# Reading a nanobody interface with a bacterial PIN domain

The target, a bacterial PIN domain-containing protein: MSYLLDTHVFLWALSNPDRIRSEIRALILNPLYPVFISAISAVEISIKQTLGKLQAPNNLEQEIEKRGFQTLALEYRHGARLRHLPNHHQDPFDRLLLAQALEESLTLITHDKKLTSYSAKVLLT

The starting nanobody, numbered sequentially along its chain: QVQLVETGGGLVQAGGSLRLSCVASGGTSSNDRMGWFRQAPGKERDFVAGIIVENGTTYYQDSVKGRFTISRDNAKNTVYLQMNSLKPEDTAVYYCKAYVGNSGRPSRGRDVWGRGTLVTVSS

Co-folded model of the target and the binder:
Amino acid sequence: MSYLLDTHVFLWALSNPDRIRSEIRALILNPLYPVFISAISAVEISIKQTLGKLQAPNNLEQEIEKRGFQTLALEYRHGARLRHLPNHHQDPFDRLLLAQALEESLTLITHDKKLTSYSAKVLLT
Amino acid sequence: QVQLVETGGGLVQAGGSLRLSCVASGGTSSNDRMGWFRQAPGKERDFVAGIIVENGTTYYQDSVKGRFTISRDNAKNTVYLQMNSLKPEDTAVYYCKAYVGNSGRPSRGRDVWGRGTLVTVSS
């Protein structure tokens, strides 16, 4: 079983882990369940931090490695998957994270309950 | 292709020590995650300790911190669990597990389990 964190859950894992439900926190801490952080989250953080809409710790790549998370590259097939998703009023970053999770058969961990309507492979926290 | 064989289980008195070994055969990956689970009679299989093969980072369940140590010998493709200060509640079948990753395609990673080794801690 492998997981993809959305951007906010990733940042909570680094700075505010108590905002993550305790059973989800236990999943993230178990090193035998691979946890991925998407390149999309790096884009989202960079854009929103520059706009003053998000705060993130420095040295994100080092924090990913320290916690045993793995980075996940964005591939053409992830973007192509968007064409097959229902068009709901969703943040484009969230839509692309969901498309990537579906294409790679990952369980997406998210704070946004609106994403649960897309697939049973969305885990709300 | 990857196969795991556990050894080192047995009967030991409370307060004693055992060292479990898990030998991996059939290949290695720089992203392998290996670890130990245990299953006590009538209970579910629980995480005990894990190691990320690439960088040697280790993780432990709280109940074993300070008593158990996981380590790896790269030359022997072997992961060890040193178990000290054993208690009767540590009695279980101990299983070695590996996650053999595939960088770039997470859906191609696979879990591999050993057959288990019995550890009995008598009071």

Every structure and binding outcome below was predicted by computation, not measured.

## 1. Gly50→Asn + Tyr59→Asp

Both mutations lay in the binder's CDR2. Gly50 grazed target Pro31, while Tyr59 packed against that proline and hydrogen-bonded to the backbone of target Arg67. Predicted binding was weaker than for the starting design. No reliable pose emerged, so crowding at position 50 could not be distinguished from the effect of a new charge at 59.

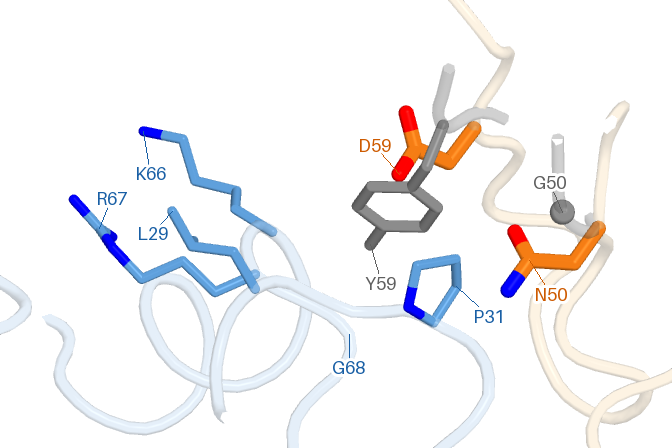
Gly50→Asn + Tyr59→Asp near target Pro31 and Arg67, with old side chains gray, new ones orange and target residues blue. Only one of the repeated predictions is pictured each time, with dashes for its possible hydrogen bonds; the description keeps to bonds found in a majority of the models.

## 2. Arg33→Thr

In CDR1, Arg33 hydrogen-bonded to the backbones of target Pro31 and Gly68 and lay against Pro31 and Leu32. Threonine here was predicted to destabilize the complex, and the binder's placement became uncertain. Its short side chain probably could not bridge those target loops as arginine had.

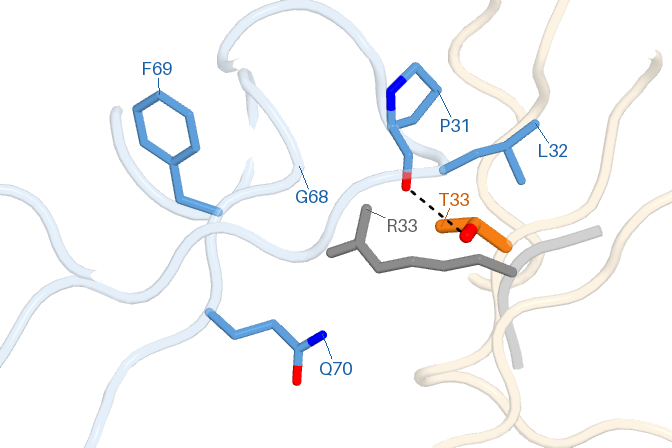
Arg33→Thr beside target Pro31, Leu32 and Gly68.

## 3. Arg33→Tyr + Ser107→Thr

This mutant replaced the same bridging arginine along with CDR3 Ser107, which brushed target Glu104. It came out behind in the prediction, without a dependable pose. Tyrosine is large but cannot donate several hydrogen bonds as arginine does, a plausible cause, although position 107 was not tested separately.

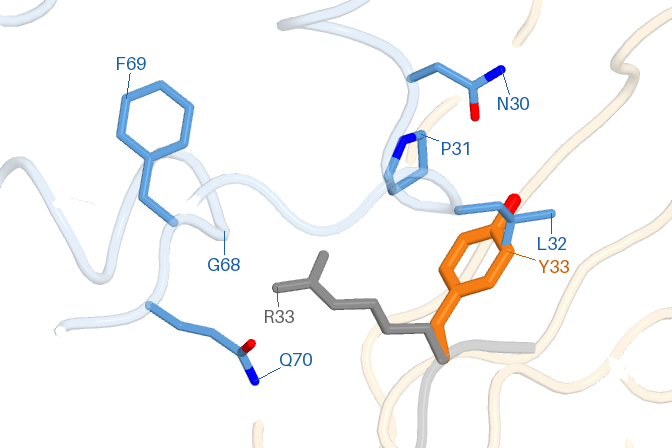
Arg33→Tyr, overlaid on the earlier design's pose, near target Pro31, Leu32 and Gly68.

## 4. Tyr59→Ser

Here the binder tyrosine touching target Pro31 and Arg67 was changed alone. Predicted affinity stayed about the same, and the starting design remained the current lead. Serine still packed on Pro31 but lacked the Arg67 hydrogen bond, while binder Ser107 settled against target Glu104. The ring and its hydrogen bond were apparently dispensable in this setting.

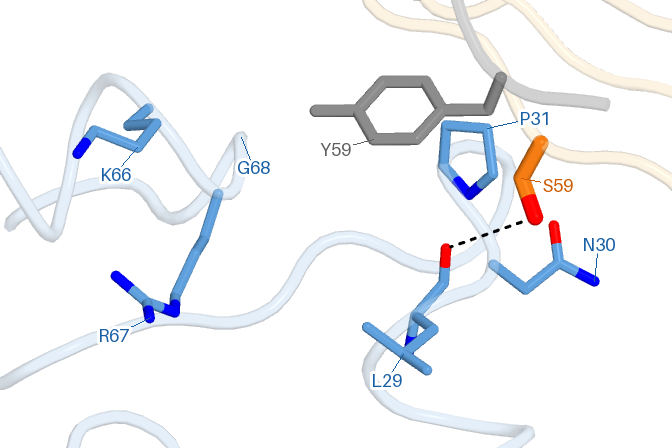
Tyr59→Ser beside target Pro31 and Arg67.

## 5. Tyr59→Glu + Tyr99→Leu

Two binder tyrosines were replaced: Tyr59, against target Pro31 and Arg67, and CDR3 Tyr99, against target Pro34. The modelled interaction got weaker, and no trustworthy arrangement was found. Since serine had been tolerated at 59, a negative charge beside proline and backbone carbonyls was one suspect, but the leucine could also have contributed.

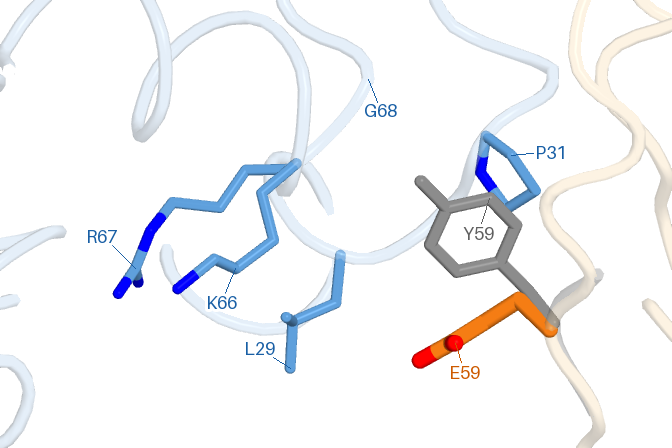
Tyr59→Glu, superimposed on the earlier design's pose, near target Pro31 and Arg67.

## 6. Arg33→Met + Pro106→Glu

Binder Arg33 linked target Pro31 and Gly68, and CDR3 Pro106 rested on Phe36 in a target strand. The pair of mutations was predicted to destabilize the complex, leaving the pose unresolved. Methionine offers length without hydrogen-bond donors, and glutamate puts a charge where a nonpolar ring had been. Either could have been costly.

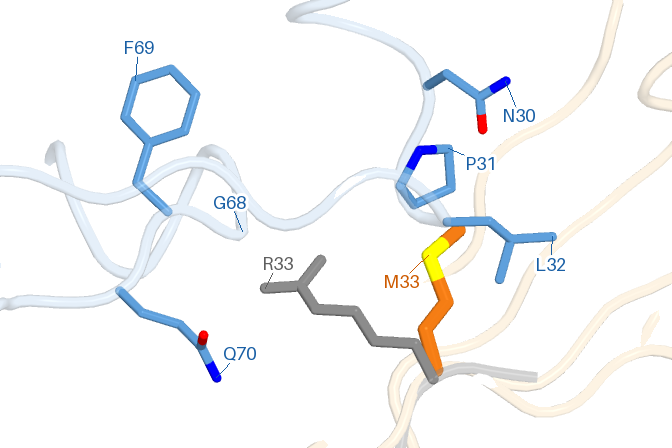
Arg33→Met, placed on the earlier design's pose, near target Pro31, Leu32 and Gly68.

## 7. Arg33→Asp + Gly35→Ser

These CDR1 mutations changed the arginine bonded to the target's backbone and a glycine at the edge of target Leu32. Predicted affinity decreased, with no convincing pose. Aspartate cannot donate hydrogen bonds to carbonyls and may repel them, though the serine's share of the loss was unknown.

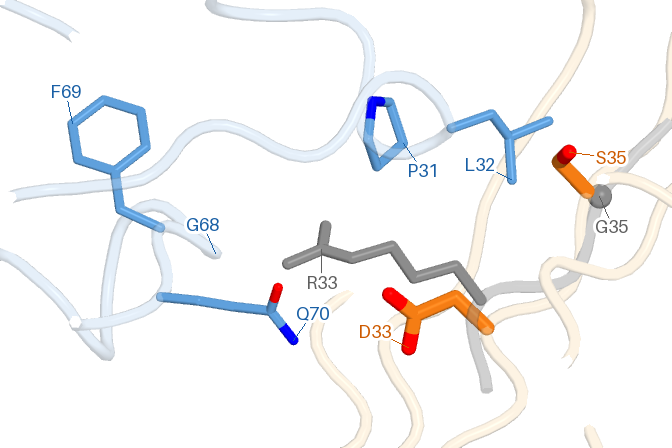
Arg33→Asp + Gly35→Ser, laid over the earlier design's pose, near target Pro31, Leu32 and Gly68.

## 8. Ile52→Asn

CDR2 Ile52 packed against Gly68 in a target loop. With asparagine there, predicted binding was much stronger, and this mutant became the current lead.

Asn52 only grazed target Pro31, and binder Ser107 gained packing on target Glu104, as it had in mutant 4 without benefit. The contacts therefore did not explain so large a gain. A polar side chain may simply have suited the exposed backbone around target Gly68 better.

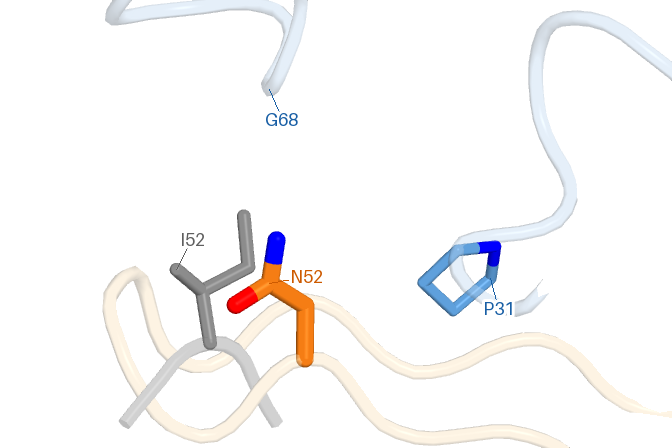
Ile52→Asn near target Pro31 and Gly68.

## 9. Gly101→Val + Gly109→Asn

Neither of these CDR3 glycines had a steady contact with the target. The mutant came out far behind the current lead in the prediction. Val101 and Asn109 just reached target Gln70 and Phe36, respectively, and binder Tyr99 gained a hydrogen bond to target Ser2. These additions did not account for the loss. Perhaps the loop needed glycine's backbone freedom, especially at 101, where a branched valine would restrict it.

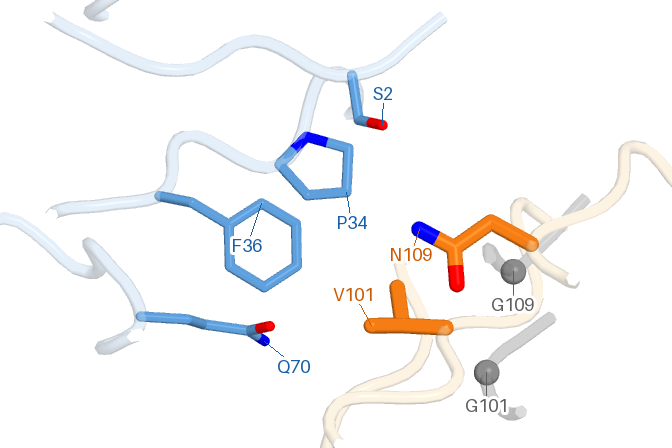
Gly101→Val + Gly109→Asn near target Phe36 and Gln70.

## 10. Glu54→Arg + Thr57→Asn

In CDR2, Glu54 had no lasting target contact and Thr57 lightly touched target Pro31. Predicted affinity increased, and both mutations were carried into the current lead.

Arg54 formed a salt bridge with target Glu65, and Asn57 hydrogen-bonded to the backbone of target Lys66, while binder Tyr59 left Pro31. Reversing a charge near an acidic residue and adding an amide donor both seemed to suit this end of a target helix, but their contributions were not separated.

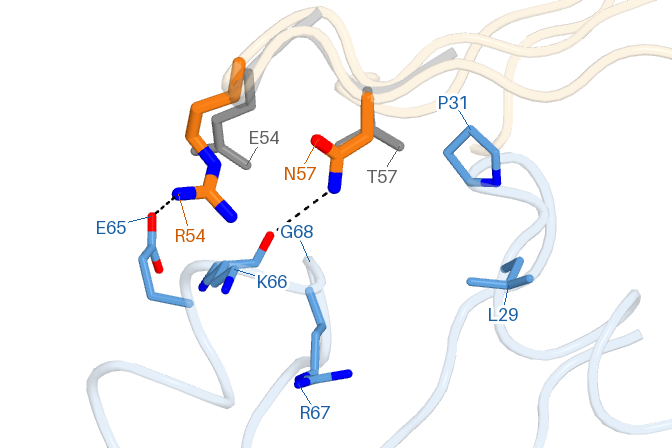
Glu54→Arg + Thr57→Asn beside target Glu65 and Lys66.

## 11. Asn57→His + Tyr59→Ile

Binder Asn57 held the backbone of target Lys66, and Tyr59 now lay against target Ala26, Leu29 and Asn30. The modelled interaction got much weaker, and the binder could not be placed reliably. Histidine may have missed the amide's hydrogen-bond geometry, or isoleucine may have fitted the tyrosine's new site poorly.

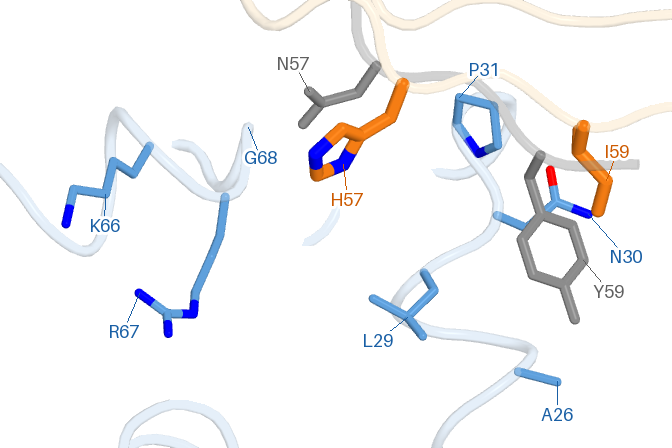
Asn57→His + Tyr59→Ile near target Ala26, Leu29, Asn30 and Lys66.

## 12. Arg33→Val

In the current lead, binder Arg33 retained its original contacts and also packed on target Pro34 and hydrogen-bonded to target Gln70. Valine was predicted to destabilize the complex severely.

Val33 still touched target Pro31 and Leu32 but made no hydrogen bonds. Binder Asn57 lost its bond to target Lys66, and Tyr59 slid from target Ala26 and Leu29 back to Pro31. Nonpolar packing was apparently insufficient, and arginine's hydrogen bonds probably helped position CDR2 as well.

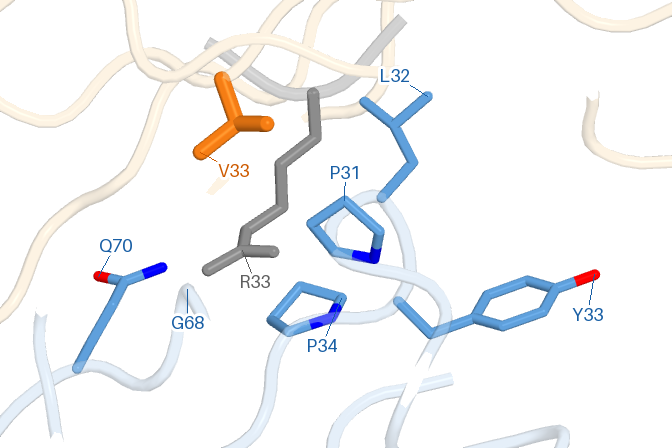
Arg33→Val among target Pro31, Leu32, Pro34, Gly68 and Gln70.

## 13. Gly50→Met + Thr58→Val

Both CDR2 residues skimmed target Pro31, and Gly50 also brushed target Asn30. Predicted binding was far weaker.

Met50 packed on target Pro31 and Leu32, while Val58 remained marginal. The pose shifted: binder Arg33 and framework Phe37 lost target Leu32, and framework Phe47 lost target Asn30. New contacts from binder Arg54, Asn57 and Tyr59 did not compensate. The methionine probably took up room the target loop needed, consistent with mutant 1, although neither mutant changed position 50 alone.

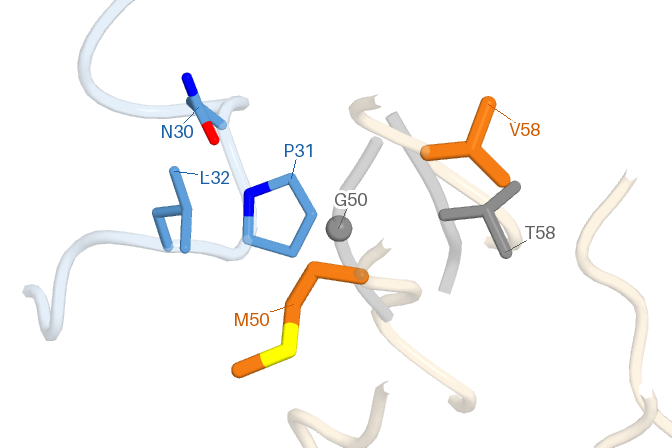
Gly50→Met + Thr58→Val beside target Asn30, Pro31 and Leu32.

## 14. Tyr59→Arg + Tyr99→Gly

Binder Tyr59 covered target Ala26, Leu29 and Asn30, and Tyr99 leaned on target Pro34. Predicted affinity decreased sharply, and no credible pose remained. Arginine brought charge to a largely nonpolar patch and glycine removed a packing side chain entirely, so either might have been responsible.

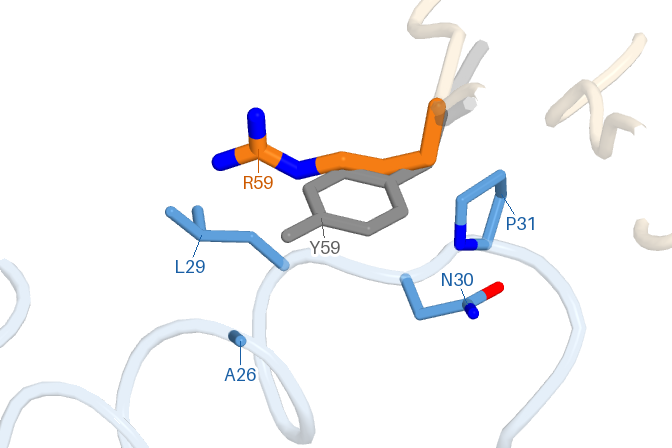
Tyr59→Arg near target Ala26, Leu29 and Asn30.

## 15. Tyr99→Val + Gly104→Arg

In CDR3, Tyr99 packed on target Pro34, and Gly104 used its own backbone to hydrogen-bond to target Arg77. This mutant came out ahead in the prediction and became the current lead.

Val99 packed on both Leu32 and Pro34 of the target. Arg104 kept the backbone bond, which requires no particular side chain, while binder Arg105 lost a salt bridge with target Glu103. Compact valine may have fitted the nonpolar loop better, but the gain belonged to the pair of mutations.

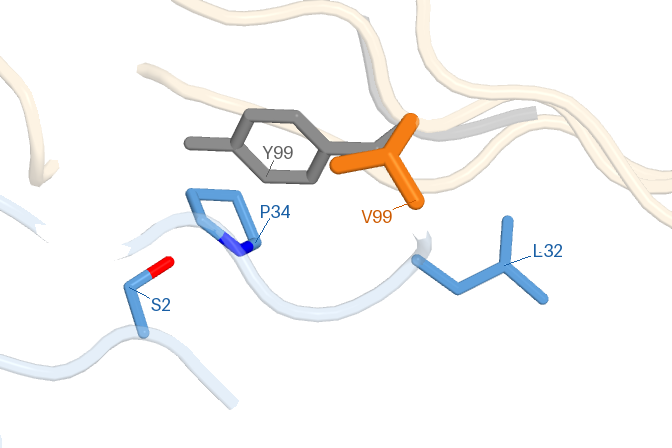
Tyr99→Val beside target Leu32 and Pro34.

## 16. Pro106→Asn

Binder Pro106 now nestled against target Phe36, Leu72 and Glu104. With asparagine, the modelled interaction got weaker.

Asn106 packed on target Leu72 and Ala73 and hydrogen-bonded to Glu75 and the Ala73 backbone, while binder Arg108 gained packing on target Ser2, Phe36 and Leu106. However, binder Val99 lost target Pro34, and Arg104 lost its bond to target Arg77. Proline probably held CDR3 in a shape worth more than the new contacts.

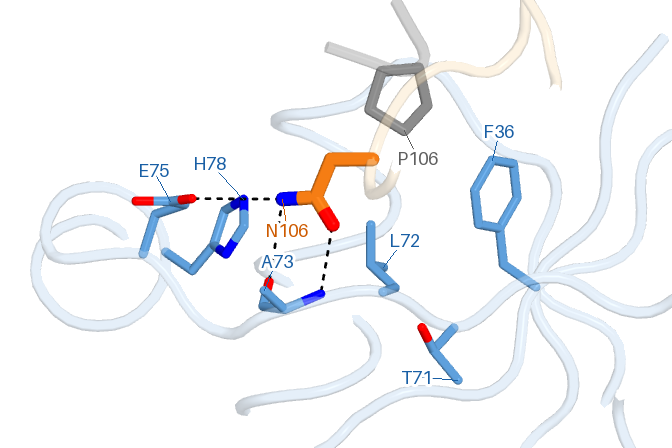
Pro106→Asn, with the old binder laid onto the new pose, near target Phe36, Leu72, Ala73 and Glu75.

## 17. Asn55→Thr + Gly109→Asn

CDR2 Asn55 hydrogen-bonded to the backbone of target Lys66, whereas CDR3 Gly109 had no steady partner. Predicted binding was essentially unchanged, so the current lead was kept.

Thr55 only grazed target Glu65 and Gly68, Asn109 brushed target Ser2, Pro34 and Phe36, and binder Arg33 lost packing on target Leu32. The Asn55 bond thus appeared expendable. Tolerance of Asn109 here also pointed toward Val101 as the likelier problem in mutant 9.

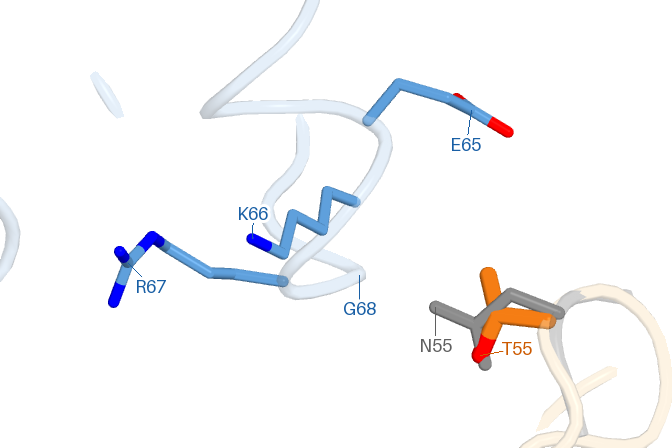
Asn55→Thr near target Glu65, Lys66 and Gly68.

## 18. Arg33→Tyr + Arg54→Pro

Binder Arg33 hydrogen-bonded to target Pro31, Gly68 and Gln70, and Arg54 paired with target Glu65. Replacing both was predicted to destabilize the complex greatly, and the pose was indeterminate. Neither new residue could reproduce those polar networks, and proline may also have distorted CDR2.

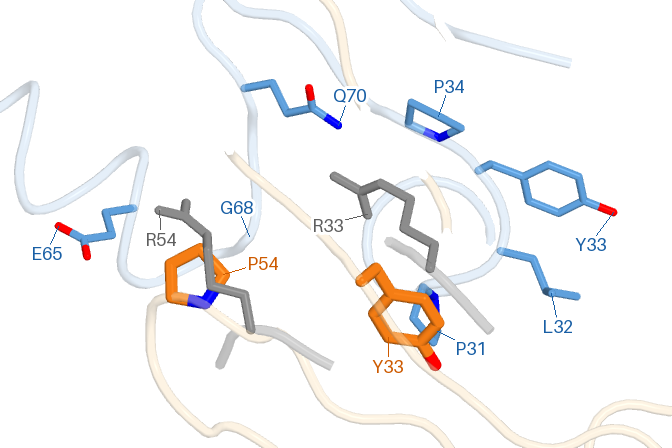
Arg33→Tyr + Arg54→Pro near target Pro31, Glu65, Gly68 and Gln70.

## The final design and what the target asks of a binder

Mutant 15 was the best overall, carrying Ile52→Asn + Glu54→Arg + Thr57→Asn + Tyr99→Val + Gly104→Arg. Its predicted binding was far stronger than the starting design's, and its interface was modelled with confidence.

Its sequence: QVQLVETGGGLVQAGGSLRLSCVASGGTSSNDRMGWFRQAPGKERDFVAGINVRNGNTYYQDSVKGRFTISRDNAKNTVYLQMNSLKPEDTAVYYCKAVVGNSRRPSRGRDVWGRGTLVTVSS

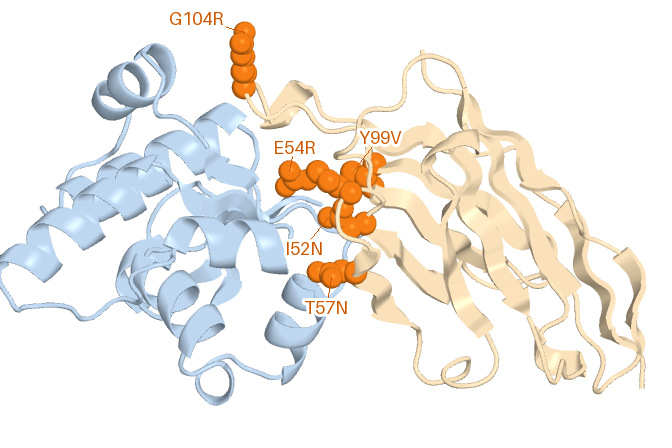
The final complex, with the target pale blue, the binder pale orange and side chains that differ from the start shown as orange spheres.

The predictions favored a binder built around the target loop from Asn30 to Pro34. Binder Arg33 supplied the reach and hydrogen-bond donors to link that loop with target Gly68 and Gln70, and every mutant lacking it fell behind. Binder Phe37, Phe47 and Val99 gave target Leu32 a nonpolar surround, with Gly50 apparently leaving it room.

Near target Glu65 to Gly68, the predictions favored a polar CDR2: asparagine at 52, the clearest single gain, and Arg54 together with Asn57 for a salt bridge and a backbone hydrogen bond. Binder Tyr59 covered target Ala26, Leu29 and Asn30, though serine had sufficed in the starting design. In CDR3, they favored Pro106 against target Phe36 and Leu72, flanked by the Arg104 backbone bond to target Arg77 and Ser107 bonds to target Glu104.

The predictions argued most directly against replacing binder Arg33 or Pro106. On the less certain evidence of paired mutations, they also disfavored bulk at 50, charge at 59 and valine at 101. Extra contacts were of little use when they displaced those already holding the binder in position.